Mutating a minibinder against a putative pterin-4-alpha-carbinolamine dehydratase

The starting design is a helical minibinder of 93 residues, set against a putative pterin-4-alpha-carbinolamine dehydratase from Actinomycetota, possibly just one domain of it.

Target sequence: MRRGWRTRGTRSDYLSDALAVLGGWTQDGVQLKRVLLCDDSQHADLTERIKVAADTLHVRPQINRTDGHTQILLGTPDGDPITDGDVTLAARIEDAYRTVVGPH

Starting binder: SGELERLLREMRELLEQIRRLAAEGGSVAIYAVEFIITMSKFNRKLDRDDDLSEEERERFERRGEPLYERAKRVMEEAREQEERREREERENQ

Backbone model:
Amino acid sequence: MRRGWRTRGTRSDYLSDALAVLGGWTQDGVQLKRVLLCDDSQHADLTERIKVAADTLHVRPQINRTDGHTQILLGTPDGDPITDGDVTLAARIEDAYRTVVGPH
Amino acid sequence: SGELERLLREMRELLEQIRRLAAEGGSVAIYAVEFIITMSKFNRKLDRDDDLSEEERERFERRGEPLYERAKRVMEEAREQEERREREERENQ
Repeated sequence: MRRGWRTRGTRSDYLSDALAVLGGWTQDGVQLKRVLLCDDSQHADLTERIKVAADTLHVRPQINRTDGHTQILLGTPDGDPITDGDVTLAARIEDAYRTVVGPH
Repeated sequence: SGELERLLREMRELLEQIRRLAAEGGSVAIYAVEFIITMSKFNRKLDRDDDLSEEERERFERRGEPLYERAKRVMEEAREQEERREREERENQ
């Protein structure tokens, strides 16, 4: 039995695996950060979709509009650990973004 | 323990969903993340359960490792397929 796969089961190791699967998410201190290219109309649509998913997961994302982008932060700056819900929301956000900016 | 059995069952179920979505060309991201979270819970329980004998721990490890290895392969294949589709879409614009 290789201990590598079991080491991946710790919180820090699983976060790395989850970020690798999602792509585009980075760790910014104790928070997860995503910056998504979108126009104002897409930002509004995306924000609504994220808020619905976040309510279901009992997660409070920070969503900001910046020069042609939407910035999303998960977790708190106060050092609370990233939760399973935070990571699940990140996956939901990727799906929402694909829907909002997808072909056509 | 019962929790370890439940977590293994959940991992198998999530792996089957990942395989199904990958075969259909759908996104596997949500189920892949849920598999990783469930595997993390399994590994933490395996490490912290003081009631497990060494033999029991080894048996659970042998059952979990193939699920992880299969999930990695399917997720890699699904990601490669997604990247190919995205490249083809850019080339068609």

The binder's second helix does most of the touching. Its I30, V33, I36 and I37 lie across a helical surface that includes target Y14, L22, V87 and A91. Farther along, binder M39, F42 and N43 meet target W5, while binder D47 and E61 form salt bridges with target R6. All structures and binding effects here are model predictions, not experimental findings.

The first candidate carries M39S, and its binding is likely to be better. The methionine, in the second helix, rests against target W5, which serine only grazes. Binder N43 trades a hydrogen bond to the W5 backbone for one to target R6. Bulk at position 39 seems unnecessary, and this becomes the best design so far.

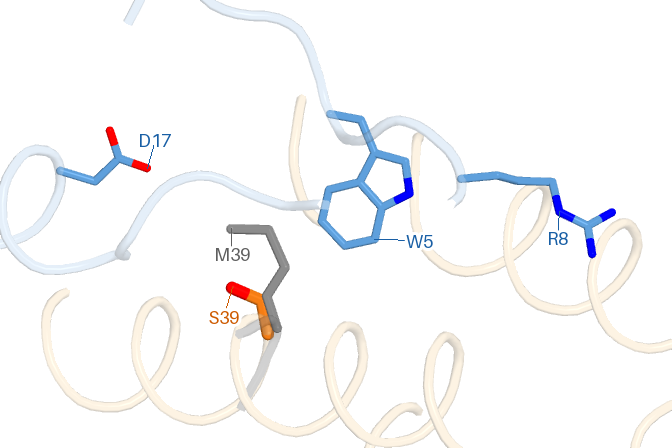
M39S near target W5, R8 and D17, with the old side chain gray, the new one orange and target residues blue. Here and below, any dashes link polar atoms that lie close in one sampled model; some don't hold up in repeat predictions, and the text doesn't count them.

There is reason to expect that adding I30V, S39N and M75I makes binding stronger. Binder V30 still lies against target A91 and R92, N39 has no lasting contact, and I75 in the third helix settles onto target V21, which methionine hardly reached. The binder shifts, losing its salt bridges to target R6 but gaining hydrogen bonds from S27 to target D95 and from R79 to the target's V21 backbone. A closer fit to the target's helices may explain the gain, though no single mutation can take credit. All three are kept.

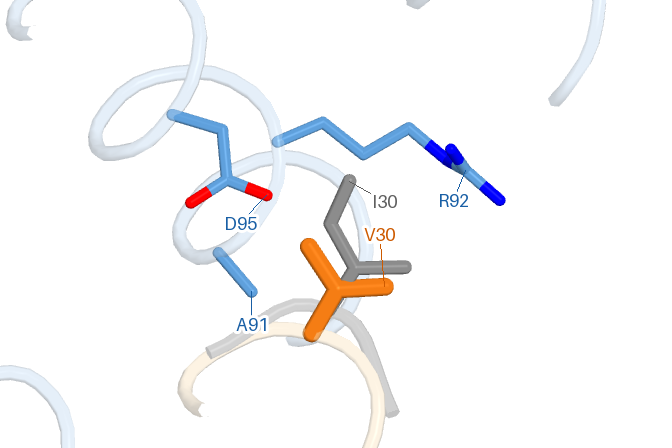
I30V beside target A91, R92 and D95.

If you make E91I in this binder, predicted binding goes down. Neither side chain at this third-helix position holds a contact, yet the binder moves and its S27 loses the hydrogen bond to target D95. The contacts do not explain why it moves. The mutation is dropped.

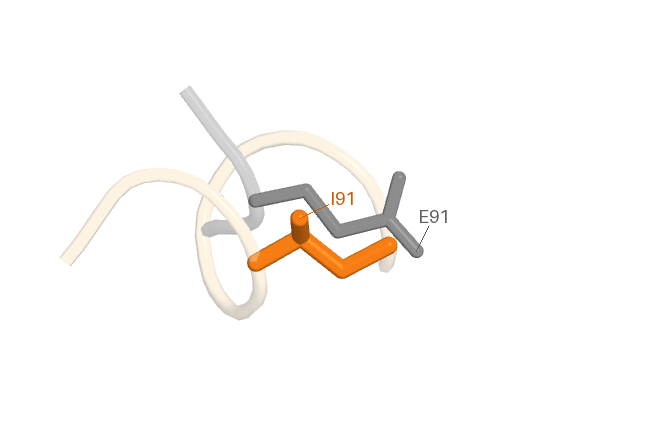
E91I, with the old binder laid onto the new pose and no target residue close enough to draw.

As a result of V30Q, E61W and Y68R, predicted affinity is lost. Binder Q30 hydrogen-bonds to target R92 and D95 but leaves A91, W61 reaches target R8, and R68 lacks the tyrosine's hydrogen bond to target D17. In the shifted pose, binder I75 comes off target V21, and the S27 and R79 hydrogen bonds break. The new contacts apparently cannot repay these losses, and the candidate is discarded.

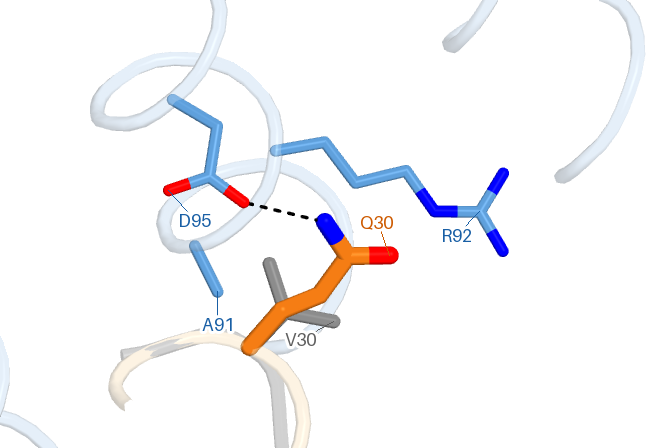
V30Q beside target A91, R92 and D95.

If S40L is made, binding is likely to be much poorer. Serine and leucine both touch target Y14 from the second helix, but with leucine the binder moves and its Y68 loses the hydrogen bond to target D17. There is probably too little room for the larger side chain, so serine stays.

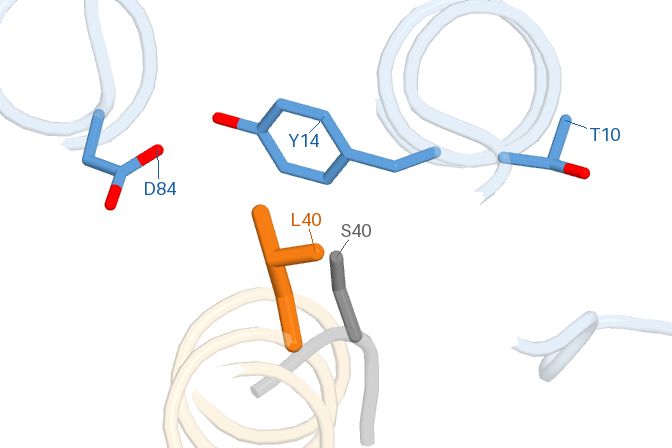
S40L with target T10, Y14 and D84.

F42Y with R57E can be expected to make binding neither stronger nor weaker. These positions, in the second and third helices, hold no stable contact before or after, so the added hydroxyl and reversed charge seem to go unnoticed. Neither is kept.

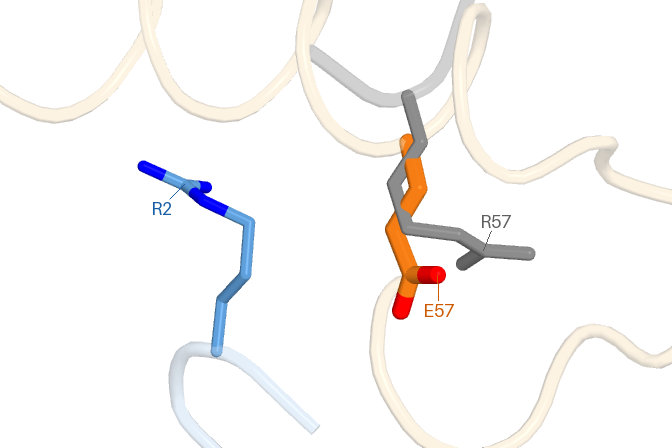
R57E near target R2.

If you make V30T, K41E and L46Y, modelled binding goes down. Binder T30 hydrogen-bonds to target D95 in place of valine's packing against A91 and R92. Binder E41 loses a faint touch on target D84, while Y46 reaches target R3 and G4. Even a new salt bridge from binder E34 to target R92 does not rescue this candidate, which is dropped. Position 30 may prefer a nonpolar side chain, but the companion mutations leave that uncertain.

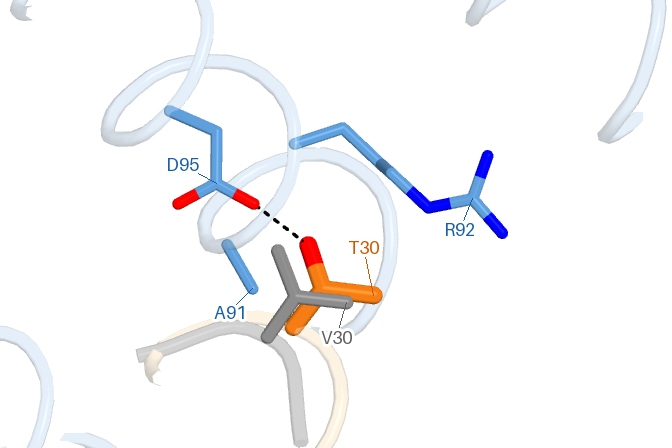
V30T beside target A91, R92 and D95.

With Q93N, predicted affinity is neither gained nor lost. This shortens the binder's last residue, which has no regular contact in either form. The best design so far stands.

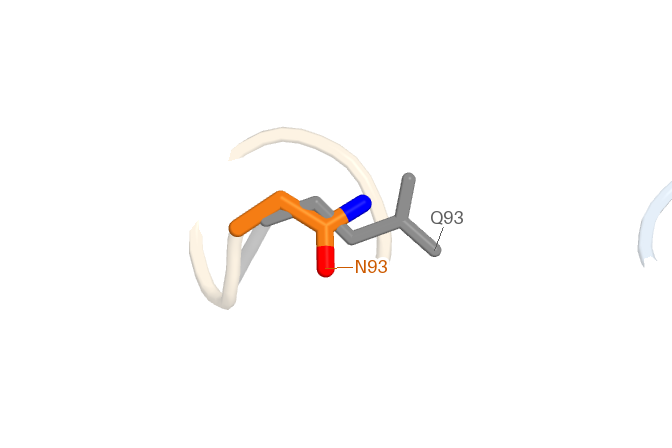
Q93N, with no target residue close enough to draw.

If E54Q and R57Q are made, binding is likely to be comparable. Both remove charges from the third helix at positions that do not engage the target before or after. Neither is carried forward.

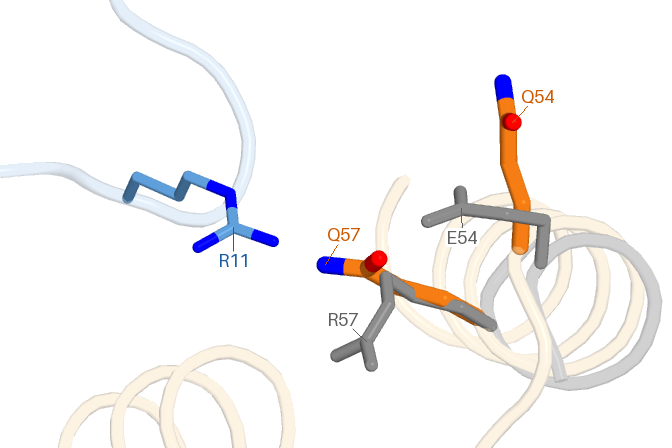
E54Q and R57Q near target R11, with the old binder laid onto the new pose.

There is reason to expect that A29V with R48E makes binding stronger. Early in the second helix, alanine only brushes target L22, A91 and D95, whereas valine packs against L22. Binder position 48 holds no contact either way. Binder R79 stops leaning on target V21 but keeps its backbone hydrogen bond. Added nonpolar contact is the plausible cause, although a contribution from the charge reversal cannot be excluded. Both mutations join the best design so far.

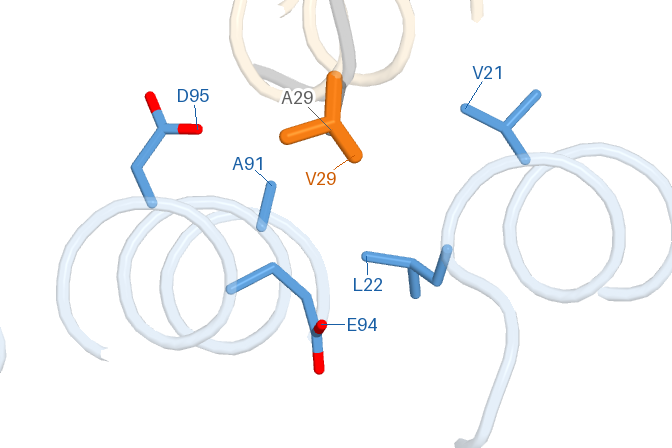
A29V among target V21, L22, A91, E94 and D95.

If you make I36Y, R57Q and Y68N, predicted binding goes down sharply. Binder I36 nestles among target Y14, D17, A18 and V21, while tyrosine keeps only D17. Binder N68 loses the hydrogen bond to D17, and position 57 remains out of contact. The binder shifts, and its I75 and R79 release target V21. A rigid ring may fit poorly where isoleucine sat, though it is not tested alone. The set is rejected.

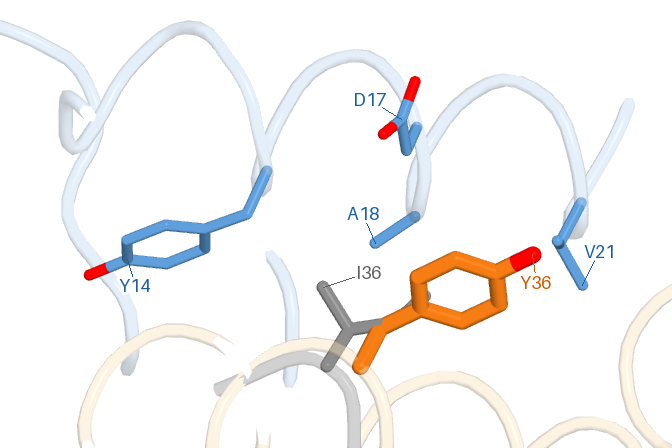
I36Y with target Y14, D17, A18 and V21.

R85Q leaves predicted affinity essentially unchanged. Neither side chain at this third-helix position holds on to the target, so its charge seems dispensable. The mutation is not kept.

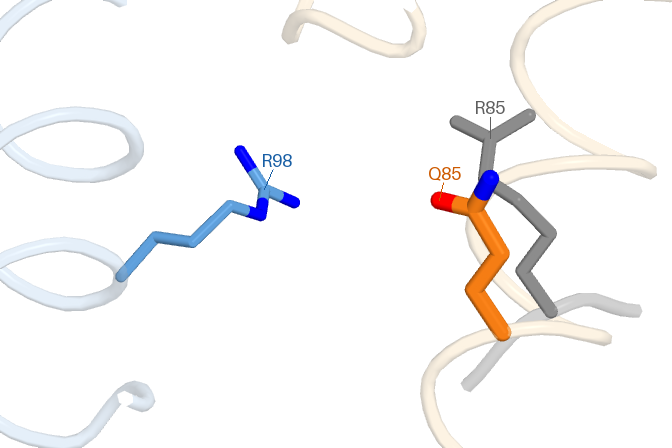
R85Q near target R98.

If V33I and E61A are made, binding is likely to be comparable. Binder I33 keeps valine's contacts with target L22, V87 and A91 and adds A18 and V21, but binder I36 loses A18. Position 61 has no contact either way. The extra carbon may mostly redistribute the packing, and the best design so far is unchanged.

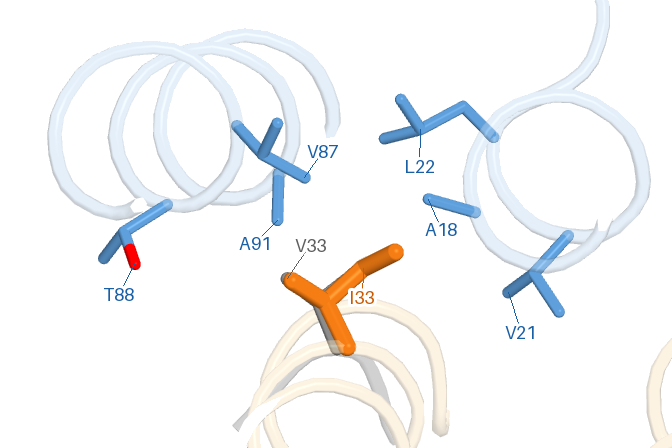
V33I among target A18, V21, L22, V87, T88 and A91.

There is reason to expect that I36R makes binding much weaker. Arginine keeps target V21 but gives up Y14, D17 and A18, and binder I75 also leaves V21. New salt bridges, from binder K41 to target D84 and binder E61 to target R6, do not compensate. This lone mutation suggests that the site needs compact, nonpolar packing, and isoleucine stays.

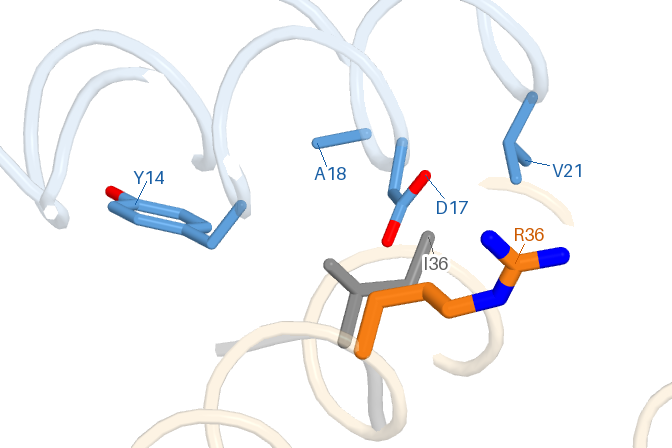
I36R with target Y14, D17, A18 and V21.

If you make S27Q, S40V and I75Y, modelled binding falls steeply. In the loop before the second helix, Q27 hydrogen-bonds to target R98 instead of D95. Binder V40 still touches target Y14, and Y75 reaches target W5 as well as V21. The binder moves, breaking its R79 hydrogen bond and the salt bridge between its E86 and target R98. Every mutation adds bulk, so crowding is plausible, but the blame cannot be divided. None is kept.

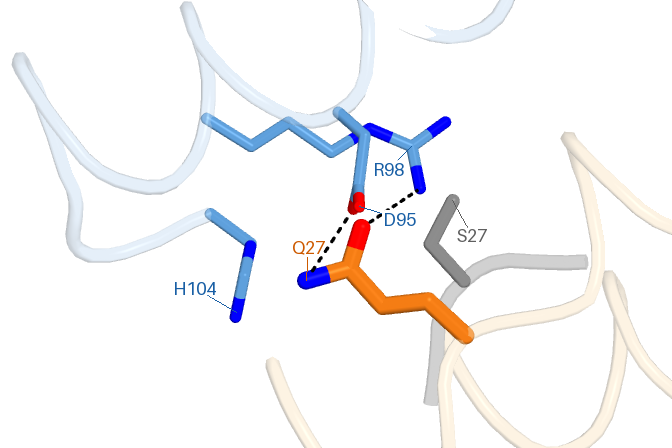
S27Q near target D95, R98 and H104.

After Y68G, A78S and E86A, all in the third helix, predicted affinity is about the same. Binder G68 cannot hydrogen-bond to target D17, and position 78 stays out of contact. Binder A86 loses the salt bridge to target R98, but binder E82 takes it over. The lost interactions look dispensable or replaceable, and the best design so far stands.

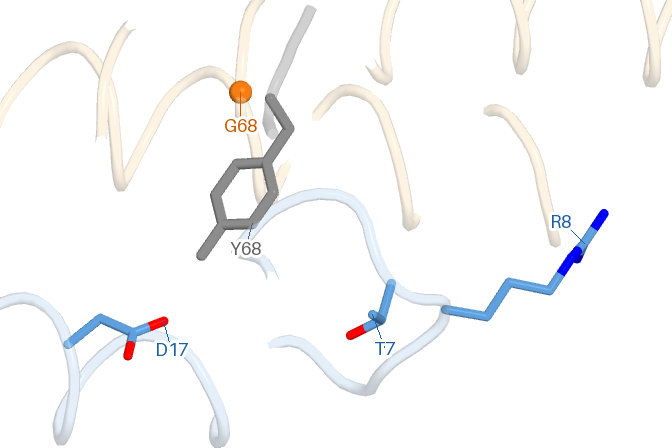
Y68G near target T7, R8 and D17.

If S40A is made, binding is likely to be comparable. Alanine sits against target Y14 as serine does. Alongside the leucine result, this suggests that small size matters more here than the hydroxyl. Serine is retained.

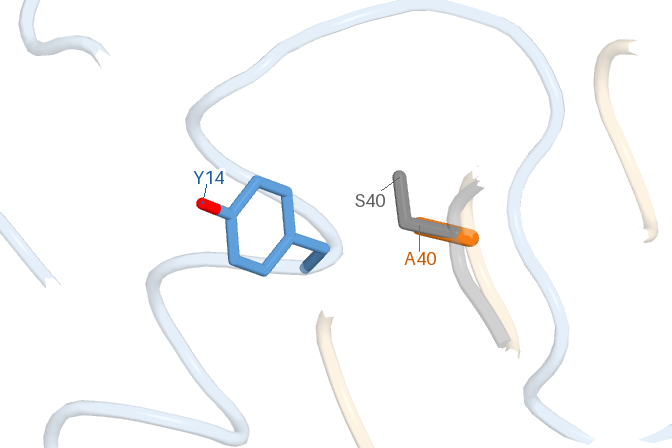
S40A against target Y14.

The best design overall is the candidate that added A29V and R48E. It differs from the start by A29V, I30V, M39N, R48E and M75I, and is predicted to bind far better, with a confidently modelled interface.

Final binder: SGELERLLREMRELLEQIRRLAAEGGSVVVYAVEFIITNSKFNRKLDEDDDLSEEERERFERRGEPLYERAKRVIEEAREQEERREREERENQ

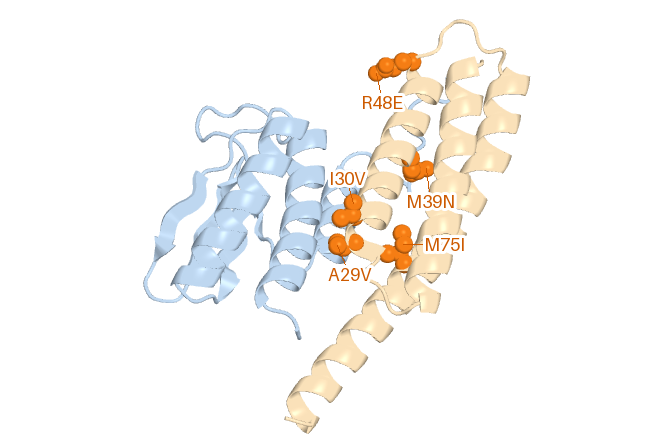
The final complex, with the target pale blue, the binder pale orange and side chains that differ from the start as orange spheres.

The predictions favor a binder that lays compact, nonpolar side chains across this target's helices. That means valine at binder positions 29 and 30, against target L22 and A91 respectively, and valine or isoleucine at 33. Isoleucines at binder 36, 37 and 75 cover target Y14, A18, V21 and V87 between them, while position 40 suits serine or alanine against Y14.

Around this core, the favored designs keep hydrogen bonds from binder S27 to target D95 and from binder R79 to the target's V21 backbone. The hydrogen bond from binder Y68 and the salt bridge from binder E86 seem less important. The predictions argue against arginine at 36 and leucine at 40 and, less certainly, against tyrosine at 36 or polar residues at 30. Most mutations away from the interface change little, but E91I suggests that even these can disturb the modelled fit.